# Reading an antibody interface on a GNAT acetyltransferase

The target is a GNAT family N-acetyltransferase from Oceanobacillus: MKVMPVKHATYEQLDDFLTRNDRIDKPLLFDKGFVVEIGGRIEASFILDELDSGGYWLKQLYITQSHAAKLPVLLETILQIARKQEAKIVYVHSHQPVVDILLESLDFQQEKNKQNIPEKSVTSGCWWSYHVS

The starting binder is an antibody Fv: VH: EVKLVESEGGLVQPGSSMKFSCTASGFTFSQQRMAWVRQVPGKGLEWVANIRRNGDSSDYLDSLKSRFIISRDNAKNILYLQMSSLKSEDTATYYCARLSFARGMTYWGQGTTLTVSS VL: DIVMTQSQKFMSTSVGDRVSVTCKASQNDFNLMAWYQQKPGQSPKALIYSVDERASGVPDRFTGSGSGTDFTLTINNVQSEDLAYFCQQFFKGKTTFGGGTKLEIK

HC and LC mark the binder's heavy and light chains, and residues without a prefix belong to the target. Numbering runs sequentially along each chain.

The site spans two helical stretches and the loop and strand beside them. Its hydrophobic residues include P72, V73, V98, I101, L102 and L106. Among its acidic residues, E76 faces CDR-H3, while D107 meets arginines from CDR-H1 and CDR-H2.

All structures here, and the effect of every substitution, come from computer prediction rather than measurement. Each mutant is built on and compared with the reference, the best design so far.

## The heavy-chain loops around D107

Is HC S57→I a neutral change as far as binding goes? Yes, it is predicted to be neutral. Neither serine nor isoleucine makes steady contact with the target from this CDR-H2 position, so the added hydrophobic bulk apparently goes unused. The starting design remains the reference.

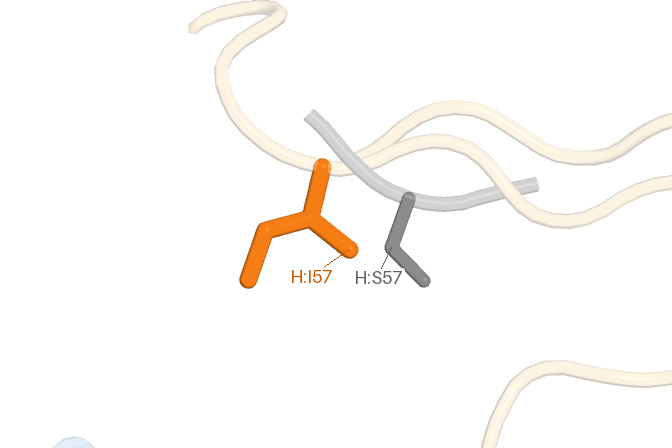
HC S57→I, with the old side chain gray and the new one orange; target residues, blue in close-ups, are too distant to appear here. In every panel, a dashed line is a polar contact in that particular model; the text counts only contacts that most of the models share.

How would binding shift if the binder took on HC R33→P and LC D52→R? It is predicted to weaken sharply, and neither substitution is kept. In the reference, HC R33 in CDR-H1 forms a salt bridge with D107 and a hydrogen bond to the S105 backbone, while LC D52 in CDR-L2 pairs with K70. The mutant cannot be placed reliably on the target. Either change could be responsible: proline has no charge or hydrogen-bond donor, and arginine could repel K70.

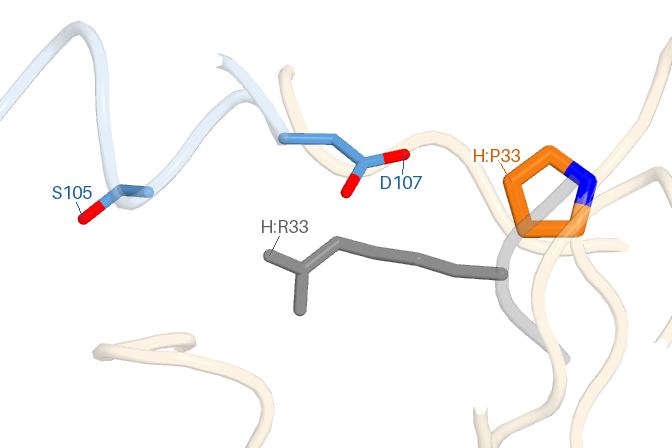
HC R33→P beside target residues S105 and D107.

With HC R33→L and HC R103→N, would you call the result a stronger or weaker binder? Much weaker, by prediction, so the reference stands. HC R103 in CDR-H3 normally forms a salt bridge with E76 and a hydrogen bond with T77. This mutant also lacks a dependable pose, plausibly because E76 and D107 each lose a positive partner.

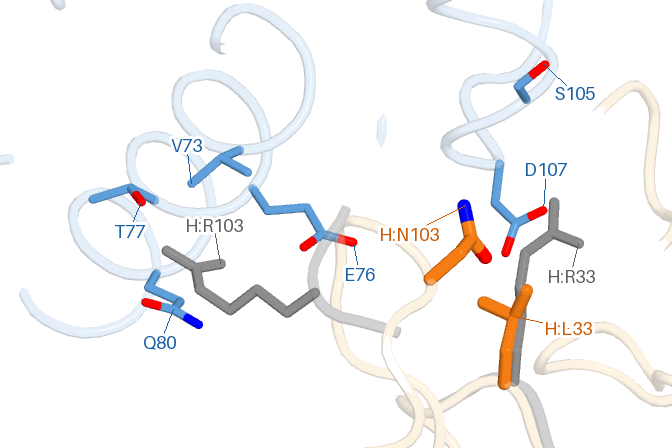
HC R103→N and HC R33→L, laid onto the reference pose near target V73, E76, T77, S105 and D107.

Is the combination of HC R33→K, HC R53→H and HC F101→L neutral? No, it is predicted to be beneficial, and it becomes the reference. HC K33 gives up the bond to S105 but lies against D107 and keeps that salt bridge, which proline and leucine cannot form. HC H53 in CDR-H2 leaves D107, retains the contact with Y130 and the bond to the H131 backbone, and adds a hydrogen bond to Y130.

In CDR-H3, HC L101 trades the phenylalanine's contacts with P72, L102 and S105 for D107, still touching L106 and bonding to E76 through its backbone. Nearby, HC R103 exchanges its T77 bond for contact with V73, and LC D52 lets go of K70. No single substitution can take the credit.

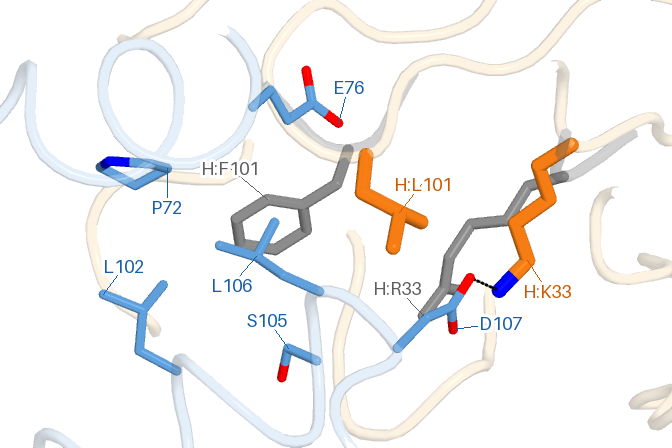
HC F101→L and HC R33→K among target P72, E76, L102, S105, L106 and D107.

## The rim at R83

What would HC Q31→H and LC K92→R do to binding? They are predicted to strengthen it, and both carry forward. Like the glutamine before it, HC H31 in CDR-H1 rests against R83, but now its backbone also hydrogen-bonds to that residue. HC D56 gains a hydrogen bond to Q109. In CDR-L3, LC K92 only grazes S105, and its replacement only grazes I101. The new bonds may explain the gain, though the two substitutions cannot be separated.

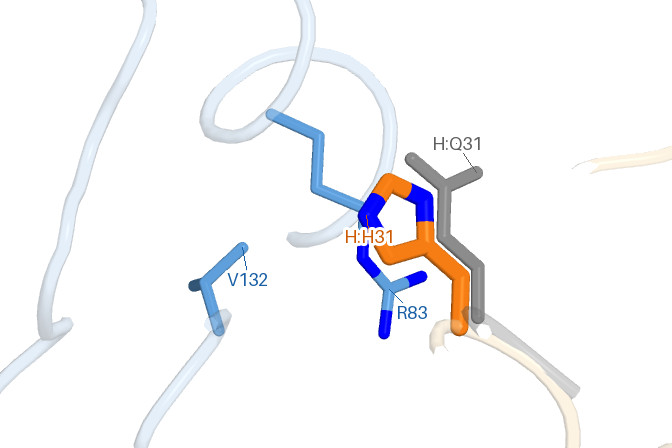
HC Q31→H next to target R83 and V132.

## The acidic residues and their hydrophobic neighbors

Would HC S100→G, HC R103→P and LC F30→T make a stronger or weaker binder? A far weaker one in the prediction, so they are dropped. Glycine removes the serine's hydrogen bond to E76. Proline loses the arginine's E76 salt bridge and V73 contact, merely brushing L106. LC T30 in CDR-L1 still meets I101 and L102 but misses V98. New packing by HC L101 and LC L32 apparently cannot make up for these losses.

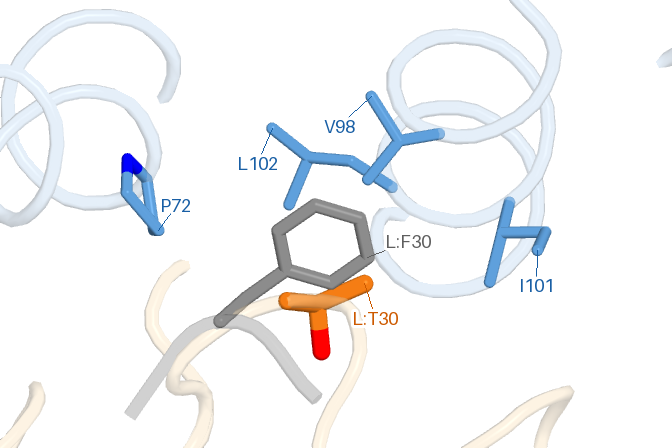
LC F30→T with target P72, V98, I101 and L102.

Are HC R52→G and LC Y49→N neutral for binding? No, they are predicted to be detrimental, and the reference is unchanged. HC R52 in CDR-H2 lies along D107 and forms a salt bridge with it, whereas glycine hardly reaches it. In the framework, LC N49 loses the tyrosine's contact with V73. The HC D56 bond to Q109 also goes. These losses seem to outweigh a restored LC D52 bridge to K70 and a new LC F91 contact with I101.

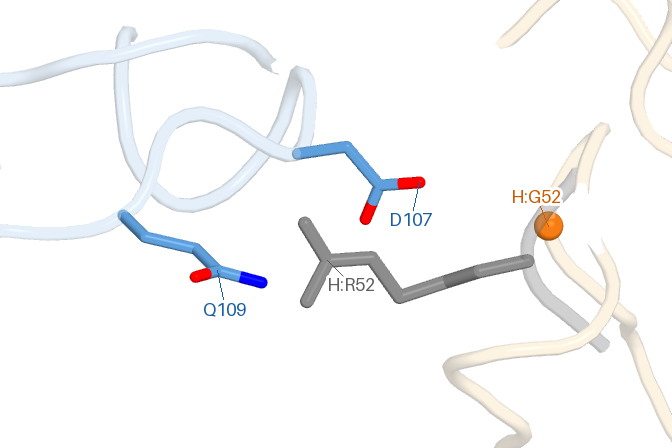
HC R52→G near target D107 and Q109.

How would binding respond to HC S100→G with HC R103→H? It is computed to weaken greatly, so the pair is set aside. Glycine again loses the hydrogen bond to E76. Histidine hydrogen-bonds to E76 and touches L106 instead of V73, but it is usually uncharged, and the salt bridge disappears. HC L101 also loses its backbone bond to E76, suggesting that the loop's whole fit around this glutamate is disturbed.

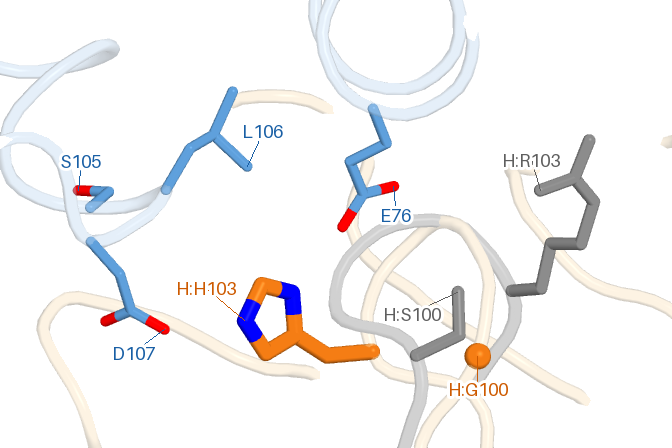
HC R103→H and HC S100→G with target E76, S105, L106 and D107, the old binder laid onto the new pose.

If HC R52→Y and HC R103→M were made, would the binder be stronger or weaker? Far weaker, the prediction says, and neither is retained. Large neutral side chains replace the arginines that pair with D107 and E76. No trustworthy pose emerges to show new contacts, but a reasonable inference is that bulk cannot stand in for charge at both positions at once.

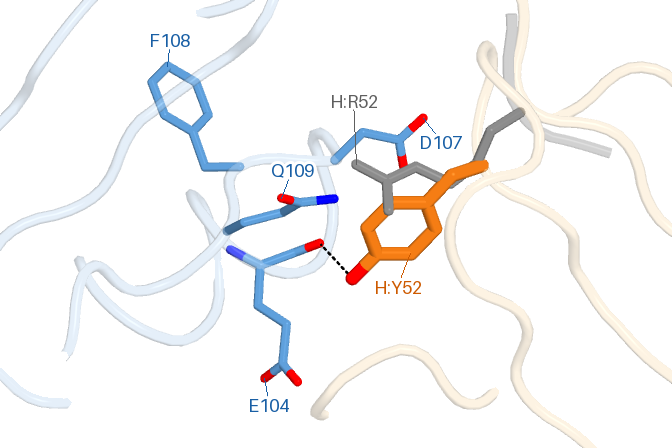
HC R52→Y with target E104, D107, F108 and Q109.

Is it neutral to combine HC R52→S with LC F30→V? No, predicted binding suffers, and the reference holds. Serine touches D107 without the arginine's salt bridge, and valine keeps I101 and L102 but falls short of V98. HC A102 also loses its backbone bond and packing with E76, and HC D56 its bond to Q109. Either shortened side chain could be behind the decline.

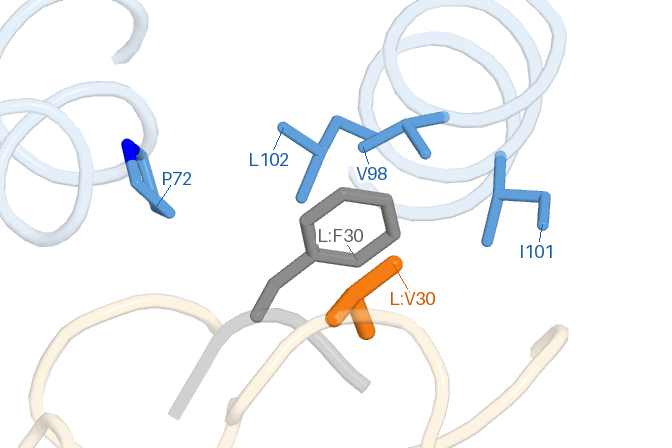
LC F30→V facing target P72, V98, I101 and L102.

## The surface from V98 to Q109

How would binding shift with LC F91→I alone? It is predicted to strengthen greatly, making this mutant the reference. Phenylalanine at this CDR-L3 position has no consistent target contact, whereas isoleucine settles against I101. HC L101 gains packing with E76 and Y130, and the LC R92 backbone bonds to S105. The compact, branched side chain probably lets the surfaces seat better, enough to outweigh the loss of the hydrogen bonds to R83 and Q109 and of the LC F30 contact with L102.

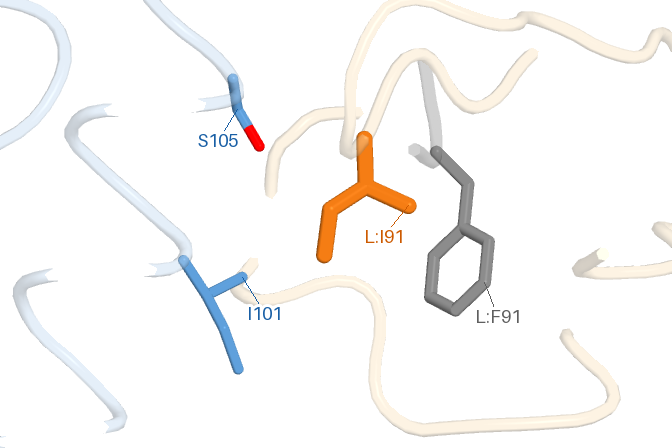
LC F91→I beside target I101 and S105.

Would you expect a stronger or weaker binder from HC S57→I with LC F90→W? Stronger, as modelled, and both join the reference. HC I57 now lies against Q109, where serine makes no steady contact. LC W90 in CDR-L3 only skims S105, as the phenylalanine does. HC S57→I is neutral in the starting design, so either its value depends on the intervening changes or the tryptophan helps in a way the contacts don't reveal.

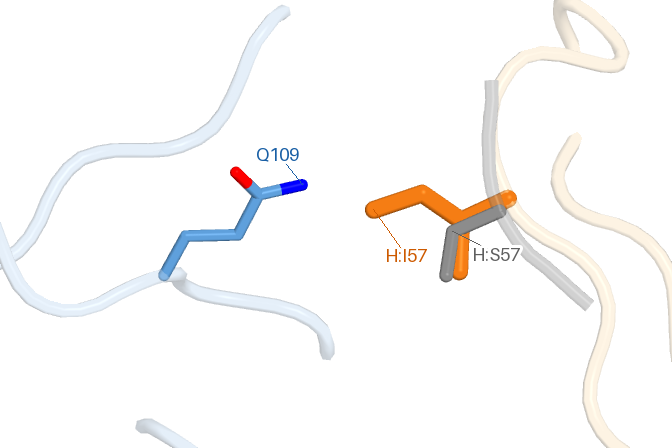
HC S57→I next to target Q109.

Are LC F30→L and LC N31→G neutral together? Yes, predicted binding is about the same, and the reference stays. Leucine preserves the phenylalanine's contacts with V98 and I101 and adds L102, while glycine gives up only a glancing touch on A69. Unlike threonine and valine, leucine reaches V98, which suggests that hydrophobic reach matters more here than an aromatic ring.

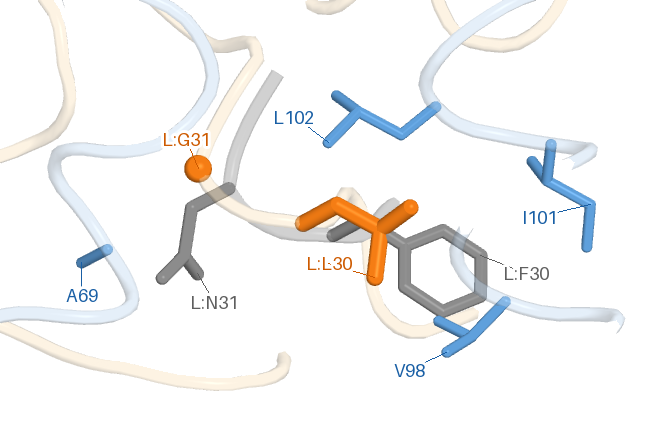
LC F30→L and LC N31→G with target A69, V98, I101 and L102.

## The light-chain edges at K70 and E104

Where would LC N31→G, LC E53→D and LC G93→R take binding? It is predicted to stay about level, so none is adopted. LC G31 again loses the faint A69 contact, and LC D53 in CDR-L2 swaps a slight touch on V73 for a salt bridge with K70. Where LC G93 in CDR-L3 hardly meets S105, arginine presses against S105 and D107 and bonds to the E104 backbone. However, HC R52 loses its salt bridge to D107, and the negative HC D59 comes close to that same aspartate. Gains and costs may cancel.

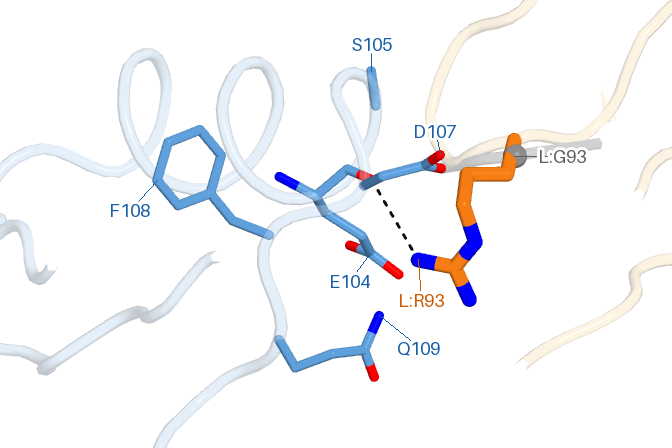
LC G93→R among target E104, S105, D107, F108 and Q109.

With just LC E53→D and LC G93→R, is the binder stronger or weaker? Neither: it is predicted to be comparable, and the reference is kept. LC R93 makes the same new contacts, and HC R52 again loses its salt bridge, hinting that the arginines compete around D107. LC D53 now only brushes K70. The matching outcomes suggest that LC N31→G matters little.

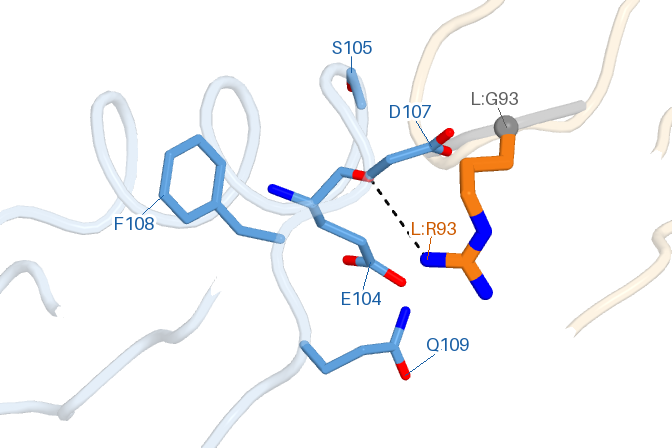
LC G93→R in this mutant, with target E104, S105, D107, F108 and Q109.

## The interface as a whole

The best design carries HC Q31→H, HC R33→K, HC R53→H, HC S57→I, HC F101→L, LC F90→W, LC F91→I and LC K92→R. Its interface is confidently modelled, and it is predicted to bind far better than the start.

Its sequence is: VH: EVKLVESEGGLVQPGSSMKFSCTASGFTFSHQKMAWVRQVPGKGLEWVANIRHNGDISDYLDSLKSRFIISRDNAKNILYLQMSSLKSEDTATYYCARLSLARGMTYWGQGTTLTVSS VL: DIVMTQSQKFMSTSVGDRVSVTCKASQNDFNLMAWYQQKPGQSPKALIYSVDERASGVPDRFTGSGSGTDFTLTINNVQSEDLAYFCQQWIRGKTTFGGGTKLEIK

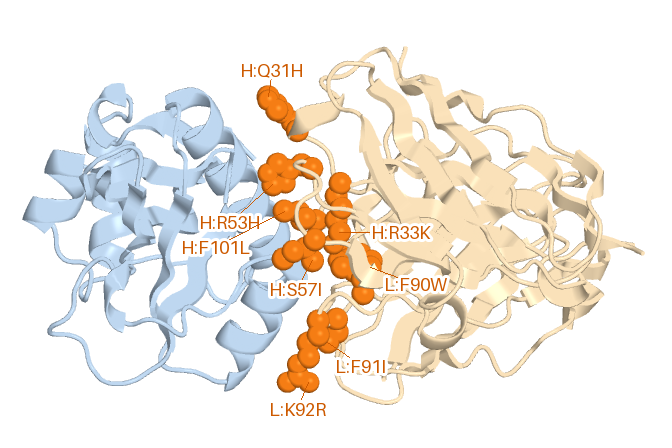
The whole final complex, with the target pale blue, the binder pale orange and side chains that differ from the start as orange spheres.

Around D107, the predictions favor positive side chains: lysine or arginine at HC 33 and arginine at HC 52. Beside them, HC H53 offers a polar ring to Y130 and bonds to the H131 and V132 backbone, while HC I57 covers Q109.

At E76, they favor a CDR-H3 that supplies hydrogen bonds from the HC S100 hydroxyl and the backbone of HC L101 and HC A102. They also favor keeping HC R103. Every mutant replacing it fares far worse, although each carries other substitutions, and in the final model its contact is packing with V73, so charge may be only part of its role.

On the V98 and I101 patch, they favor phenylalanine or leucine at LC 30 and especially isoleucine at LC 91, the only gain traced to a single substitution. Next door, LC R92 supplies a positive partner for E104.

The predictions argue against combinations that remove positive charge near D107, strip CDR-H3 of its polar side chains, or leave LC 30 too short to reach V98.